# Antibody Fv design against a coral WSC domain

The target is the WSC domain of a polycystin-1-related protein from Acropora millepora.

Target sequence: VPWLVGCYRYDFDSSIEVSYHLDHAEPFSCVRLCASNESFRYAAVKNGRSCLCLARVEEKNRLNSSFCDVSCSEEMVNFTCGGKNVASVYSTA

Starting Fv, numbered sequentially along each chain: VH: EVQLVQSGAEVKKPGSSVKVSCKASGGTFSSMQLSWVRQAPGQGLEWMGGIILVLDLTNYAQKFQGRVTITADESTSTAYMELSSLRSEDTAVYYCARVRFSKGNALDSWGQGTLVTVSS VL: NFMLTQPHSVSESPGKTVTISCTRSSGSDGGSSVYWYQQRPGSAPTTVIYRNTNRASGVPDRFSGSIDSSSNSASLTISGLKTEDEADYYCQSRDEETNYHVFGGGTKLTVL

Backbone model:
């Protein structure tokens, strides 16, 4: 089960980053993708469709969870998939 | 370190299909991303498509949509690229290459290439 | 969709510096990283630069990458040019919305 870390601005450290399109935003798939590489401790979902794999997050970029108001697919009712200029960040652990 | 070994050269007739294999070693196959890139004689590199193995997710360049199929067999650690309805302009060297996350999605390990010649 | 444009060929003398450009077509916005590959005749390509400026393992520090956001371009610079640098060089970038990989047309470097 994906573990939500928080809602973050796009101003992520870009030292390691991967972006993919996913049909219907899907935190499980994003976490699986990012966990397949030990360097990525976080999986960020944005715009309901994009998955970003991150080695770290910057706590200064954390926002109130209400900013991550884009719903995932209907099968993912308890998950968020980012928002305007923000991402829902999940742990890969 | 990942090594990619491809199947041997093939001579094909127009209208037929070719299936090129790419066997991986030195890593965890199920966590790999692989791309297929071709190069016509004297020409540049052209991306055809790829697969994200952990998701079983393929993506094909628009030019090849409908003619290319990328698959993988985890039990043999082998990926395949099949190109159908071959034409003479499909004569090229076909490469598989591994996408490396820790290198920012670089194509950092390449197979040796497979020459496919399409002639009547 | 976007295109990456490279010069067809460049040449320079041993010991000198050469710069190979890679210009992204206008009207597309990837904001994405640029990669550089070296291909010697008869061989598969190898990575030289990843994510704009980072040298791949084993690549001499006389190879450097740079970007210029204002001109939508990237450059590969090779200083202290050696005869073994004679090869074809390709830039590549990825469309982050589609995951397409786009290659430039390639540049033949001749060391005279």
């Amino acid at each position: 089960v994906p573990w939500l870390v928080g809602c973050y601005r796009y101003d992520f450290d870009s030292s390691i980053e991967v972006s993919y399109h996913l049909d219907h935003a899907e935190p499980f798939s994003c976490v699986r993708l990012c966990a397949s590489n030990e360097s990525f401790r976080y999986a960020a979902v944005k715009n309901g469709r994009s998955c970003l794999c991150l080695a770290r997050v910057e706590e200064k970029n954390r926002l109130n969870s209400s900013f991550c108001d884009v719903s995932c697919s209907e099968e993912m009712v308890n998950f968020t998939c980012g928002g305007k200029n923000v991402a829902s960040v999940y742990s890969t652990a | 370190e990942v090594q990619l070994v491809q199947s041997g050269a093939e001579v094909k007739k127009p209208g037929s299909s070719v299936k090129v294999s790419c066997k991986a070693s030195g890593g965890t196959f199920s966590s790999m991303q692989l791309s297929w890139v071709r190069q016509a004689p004297g020409q540049g590199l052209e991306w055809m498509g790829g697969i994200i193995l952990v998701l079983d997710l393929t993506n094909y360049a628009q030019k090849f949509q409908g003619r290319v199929t990328i698959t993988a067999d985890e039990s043999t650690s082998t990926a395949y690229m099949e190109l159908s309805s071959l034409r003479s302009e499909d004569t090229a060297v076909y490469y598989c290459a591994r996408v490396r996350f820790s290198k920012g999605n670089a194509l950092d390990s390449w197979g040796q290439g497979t020459l496919v010649t399409v002639s009547s | 969709n976007f295109m990456l444009t490279q010069p067809h060929s460049v040449s320079e003398s041993p010991g000198k510096t050469v710069t190979i450009s890679c210009t992204r077509s206008s009207g597309s916005d990837g904001g994405s990283s640029v990669y550089w590959y070296q291909q010697r005749p008869g061989s598969a390509p190898t990575t030289v630069i990843y994510r704009n400026t980072n040298r791949a393992s084993g690549v001499p520090d006389r190879f450097s990458g740079s970007i210029d956001s204002s001109s939508n371009s990237a450059s590969l610079t090779i200083s202290g040019l050696k005869t073994e640098d004679e090869a074809d060089y390709y830039c590549q970038s990825r469309d982050e919305e589609t995951n397409y990989h786009v290659f430039g047309g390639g540049t033949k470097l001749t060391v005279l």

All structures and binding outcomes here are computed predictions, with no affinity measurements behind them.

## CDR-L3 near target His21

Light Glu97Thr with light Asn99Thr is predicted to be severely damaging relative to the starting parent. In that parent, light Asn99 rests against target Tyr20, and light Glu97 grazes target His21 and Arg49. The mutant cannot be placed reliably on the target, so contacts cannot explain the loss.

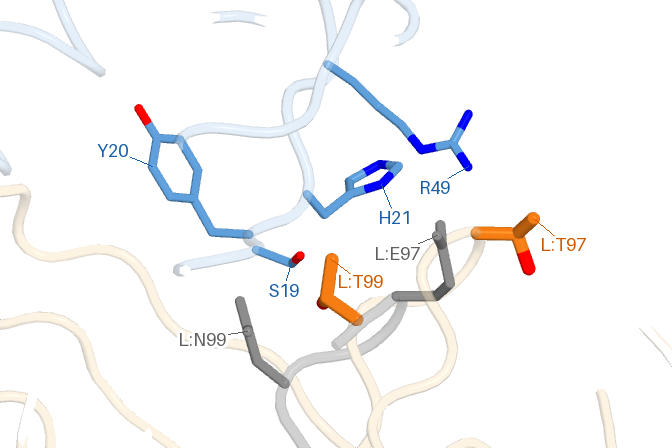
Light Asn99Thr and Glu97Thr, old side chains gray and new ones orange, with target Ser19, Tyr20, His21 and Arg49 in blue. The close-ups each come from a single predicted structure, whose polar contacts are dashed; only those that persist from model to model count as bonds in the text.

## The heavy chain across target Tyr20 and the helix

Heavy Gln33Asp, Phe101Met and Asn105Leu with light Arg94Tyr are predicted to be neutral, and the parent stays. Heavy Asp33 keeps a hydrogen bond to target Tyr20. Heavy Met101 covers less than phenylalanine did, while heavy Leu105 settles against target Val18 and Tyr20. Light Tyr94 trades a backbone bond with target Ser19 for packing against Tyr20. New light-chain polar contacts may offset the loss of heavy Val54's bond to target Arg32.

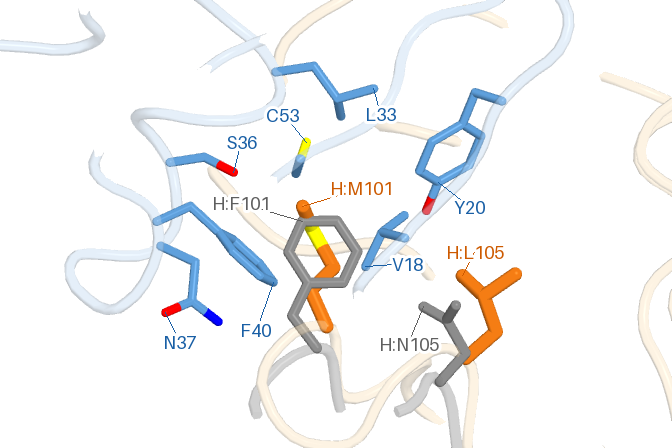
Heavy Phe101Met and Asn105Leu with target Val18, Tyr20, Leu33 and Phe40.

Heavy Ser31Asn with heavy Phe101Met gives a far better predicted binder, which becomes the parent. Heavy Asn31 adds a hydrogen bond to the backbone of target Ser36. Heavy Met101 keeps target Tyr20, Leu33 and Phe40, exchanging Val18 and Asn37 for Cys53, and heavy Asn105 gains a bond to target Tyr20. Flexible methionine may fit this hydrophobic patch more easily than a rigid ring, but neither replacement is tested alone.

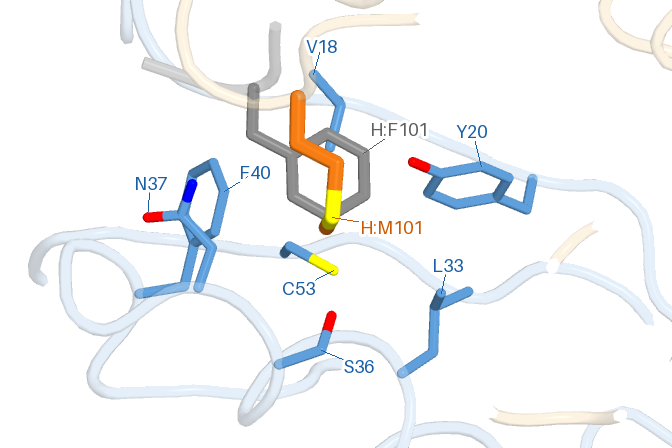
Heavy Phe101Met with target Val18, Tyr20, Leu33, Phe40 and Cys53.

Heavy Asn31Lys, Gln33Ile and Arg100Asp with light Glu96Asp are predicted to be tolerated, without displacing the parent. Heavy Lys31 and Ile33 give up hydrogen bonds to target Ser36 and Tyr20, respectively, and both new aspartates make only marginal contact. Packing against target Leu33 thins, perhaps balanced by a new salt bridge from light Glu97 to target Arg49.

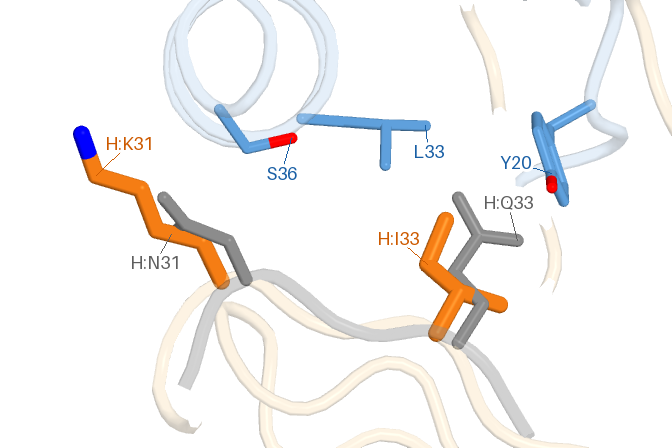
Heavy Gln33Ile and Asn31Lys with target Tyr20, Leu33 and Ser36.

## Both chains around target Ser19 and Tyr20

Light Arg94Phe alone is predicted to impair binding and is set aside. The arginine hydrogen-bonds to the backbone of target Ser19, whereas phenylalanine only brushes Ser19 and Tyr20. Heavy Met101 and Asn105 also stop packing against target Tyr20. In this setting, the ring appears to remove a polar contact without supplying a snug nonpolar one.

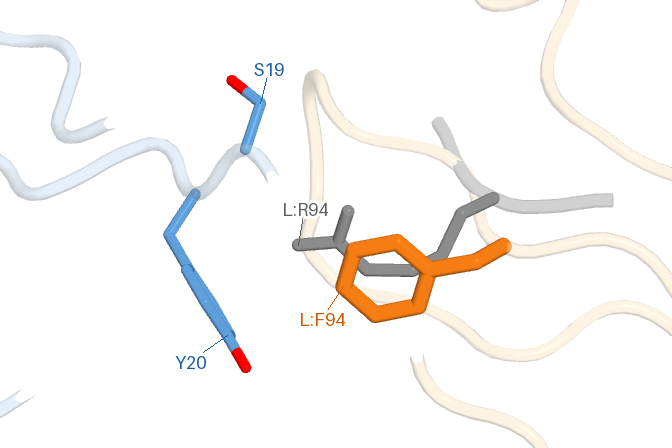
Light Arg94Phe with target Ser19 and Tyr20.

Combining heavy Gln33Leu, Leu55Thr and Asn105Gly with light Arg51Phe is predicted to be very harmful, so the parent stands. Heavy Gln33 and Asn105 normally bond to target Tyr20, heavy Leu55 covers target Ser29 and Leu33, and light Arg51 bonds to target Ser15's backbone. No dependable pose emerges for the mutant, though stripping several hydrogen-bonding side chains at once is a plausible cause.

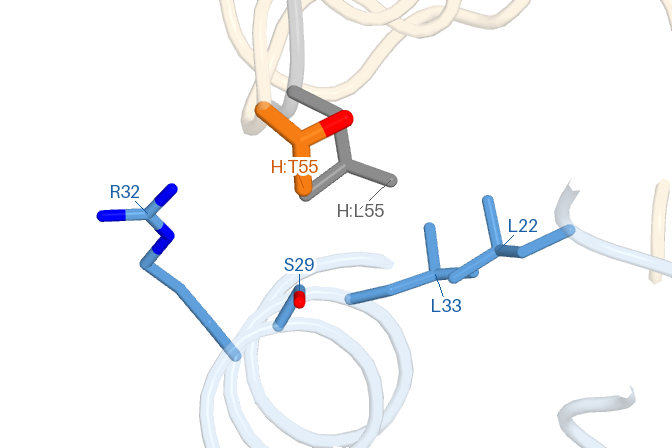
Heavy Leu55Thr with target Leu22, Ser29, Arg32 and Leu33.

Heavy Asn105His with light Arg94Phe is predicted to be harmless, but is not carried forward. Heavy His105 gives up the bond to target Tyr20, lies against Val18 and Tyr20, and bonds to the Ser19 backbone. Light Phe94 still makes little contact. Since it is damaging alone, histidine seems to compensate, possibly by taking over the bond to target Ser19.

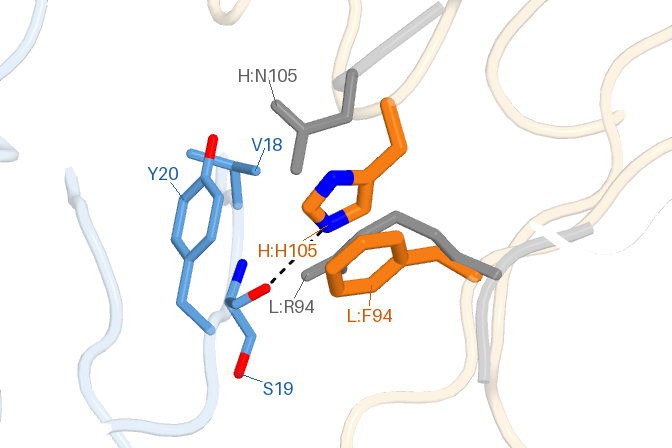
Heavy Asn105His and light Arg94Phe with target Val18, Ser19 and Tyr20.

With heavy Gln33Glu and Asn105His, predicted binding is essentially unchanged, and the parent remains. Heavy Glu33 preserves glutamine's bond and packing with target Tyr20, while heavy His105 again spans target Val18 to Tyr20. That broader contact brings no evident advantage in this pairing.

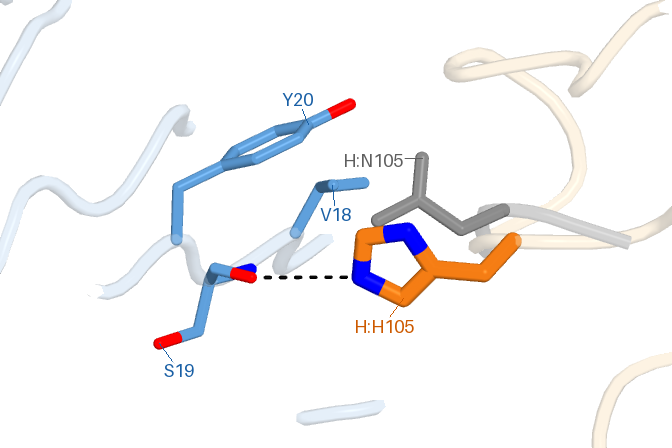
Heavy Asn105His with target Val18, Ser19 and Tyr20.

Heavy Asn31Lys, Gln33Ile and Asn105His with light Arg94Phe are predicted to be advantageous, and this mutant becomes the parent. Heavy Ile33, heavy His105 and light Phe94 all press against target Tyr20, while the histidine holds target Ser19's backbone. Heavy Lys31 touches target Ser36 without asparagine's hydrogen bond. Each replacement has appeared before without a gain, suggesting that they depend on one another, perhaps by forming a more nonpolar enclosure around the tyrosine ring.

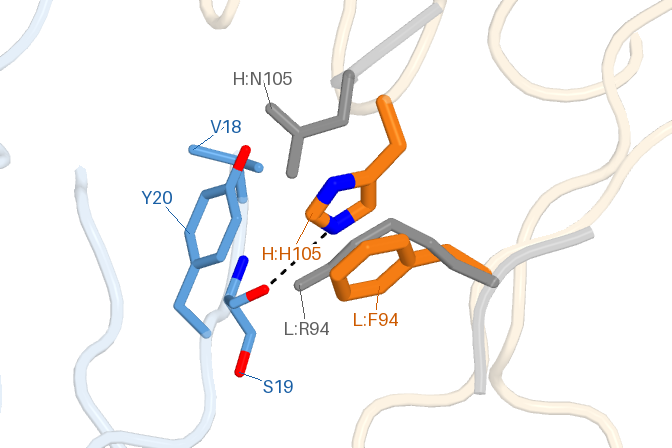
Heavy Asn105His and light Arg94Phe beside target Val18, Ser19 and Tyr20.

## CDR-H2 at the helix and CDR-L2 at the loop

Heavy Val54Tyr with light Arg51Asn, Glu97Asp and Asn99Gln makes a far poorer predicted binder and is dropped. Heavy Tyr54 keeps its backbone bond to target Arg32 but shifts from Leu33 to Ser36. Light Asn51 loses arginine's bonds to the backbone of target Ser15 and Glu17, probably for lack of reach. Light Asp97 and Gln99 both bond to target His21, apparently too little to compensate.

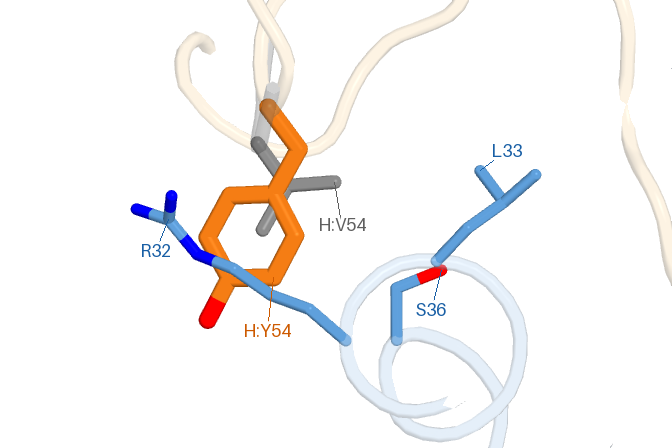
Heavy Val54Tyr with target Arg32, Leu33 and Ser36.

Heavy Val54Trp, Leu57Val and Ser102His with light Gly31His are predicted to impair binding greatly, leaving the parent in place. Heavy Trp54 adds a bond to target Arg32, heavy His102 engages target Asn37 and Ser39, and light His31 reaches target Tyr10 and Phe12. However, heavy Val57 loses a faint contact, and heavy Lys31, Ile33 and Leu55 release target Ser36, Tyr20 and Ser29, respectively. Added bulk at the edges may unseat the central contacts.

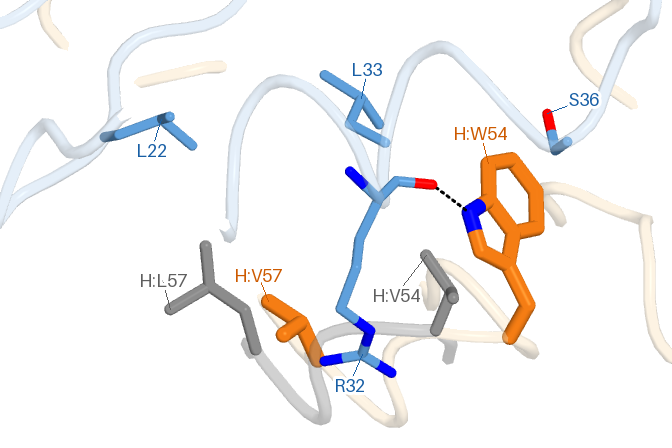
Heavy Val54Trp and Leu57Val with target Leu22, Arg32, Leu33 and Ser36.

The mutant carrying heavy Gly104Met and light Gly31Thr, Arg51Ile and Phe94Met is a much poorer predicted binder and is not kept. Heavy Met104 gains contact from target Ile16 to Val18, light Met94 stays against target Tyr20, and light Thr31 remains uninvolved. Light Ile51 cannot make arginine's hydrogen bonds, and heavy His105 leaves target Val18. Either loss could matter, but neither is isolated.

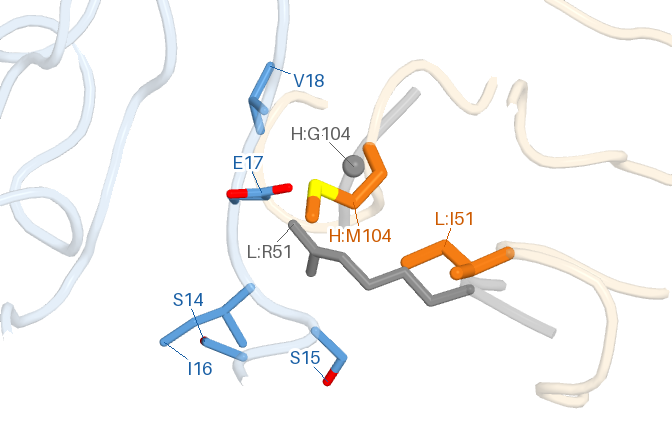
Heavy Gly104Met and light Arg51Ile with target Ser14 through Val18.

## CDR-H3 and the rim of CDR-L3

Heavy His105Val with light Glu96Tyr is predicted to be harmful, and the parent is retained. Heavy Val105 only skims target Tyr20, losing the Val18 packing and Ser19 backbone bond. Light Tyr96 keeps target Ser19 and adds Phe12, but heavy Ile33 slips off target Tyr20. Losing histidine's combination of ring surface and hydrogen bonding is a likely contributor.

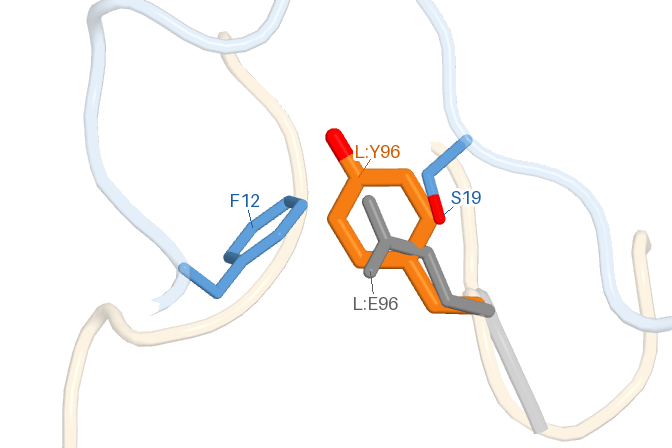
Light Glu96Tyr with target Phe12 and Ser19.

Heavy Arg100Asp alone is predicted to be slightly helpful and is carried forward. Arginine has no stable target contact, and aspartate merely grazes target Asn37. The contacts do not explain this small gain.

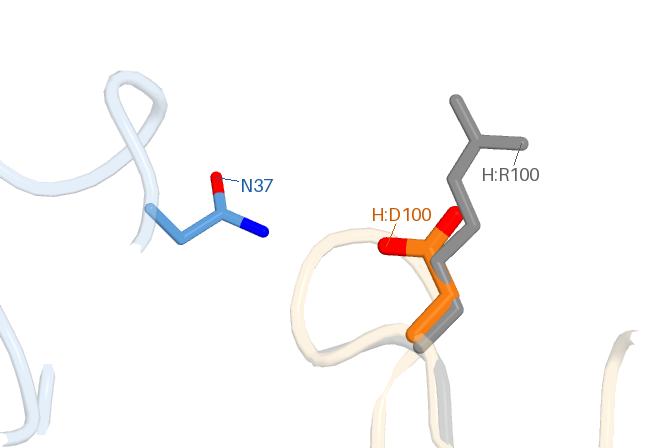
Heavy Arg100Asp with target Asn37.

Heavy Met101Phe with light Glu97Tyr is predicted to be strongly damaging and is not adopted. Heavy Phe101 keeps methionine's partners and adds target Asn37 and Cys53, while heavy His105 loses target Val18. Light Tyr97, like glutamate, hardly meets target His21. The phenylalanine may crowd the shared patch, although an effect of the light-chain replacement cannot be excluded.

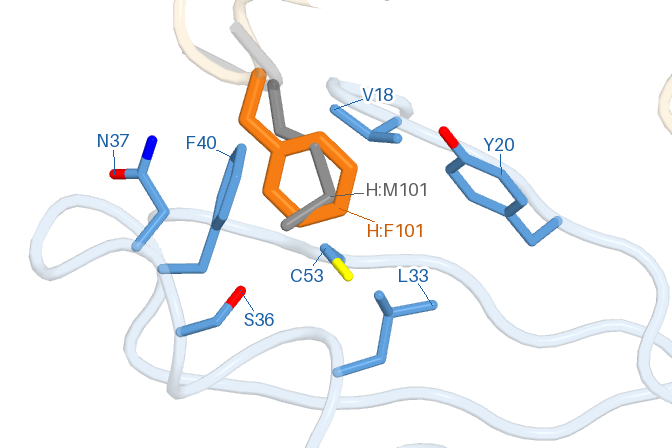
Heavy Met101Phe with target Val18, Tyr20, Leu33, Asn37, Phe40 and Cys53.

## The whole interface

The best design carries heavy Ser31Lys, Gln33Ile, Arg100Asp, Phe101Met and Asn105His, plus light Arg94Phe. It is a far better predicted binder than the start, with a confidently modelled interface.

Final Fv: VH: EVQLVQSGAEVKKPGSSVKVSCKASGGTFSKMILSWVRQAPGQGLEWMGGIILVLDLTNYAQKFQGRVTITADESTSTAYMELSSLRSEDTAVYYCARVDMSKGHALDSWGQGTLVTVSS VL: NFMLTQPHSVSESPGKTVTISCTRSSGSDGGSSVYWYQQRPGSAPTTVIYRNTNRASGVPDRFSGSIDSSSNSASLTISGLKTEDEADYYCQSFDEETNYHVFGGGTKLTVL

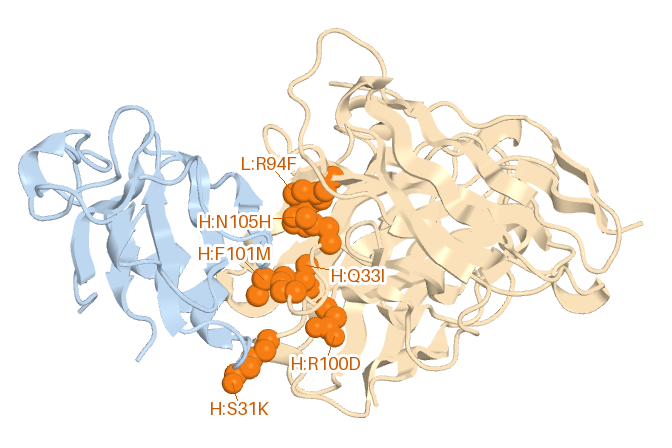
The final complex, with the target pale blue, the binder pale orange and side chains that differ from the start as orange spheres.

The predictions favor enclosing target Tyr20 with nonpolar side chains: heavy Ile33 and Ile52, light Phe94, and a flexible heavy Met101 that also covers target Val18, Leu33 and Phe40. Heavy His105 supplies both a ring and a hydrogen bond to target Ser19's backbone. Light Phe94 is favored only in combination, so it is best kept with heavy Lys31, Ile33 and His105.

Around this center, the favored designs keep aliphatic heavy Val54 and Leu55 against the target helix, a long hydrogen-bond donor at light Arg51 for target Glu17's backbone, and the amide of light Asn99 at target His21.

The predictions caution against large aromatics at heavy 54 and 101, small side chains at heavy 105, and replacing light Arg51 or Asn99, though all this evidence comes from combined replacements. They favor preserving the fit around target Val18, Ser19 and Tyr20 over adding contacts at the edges.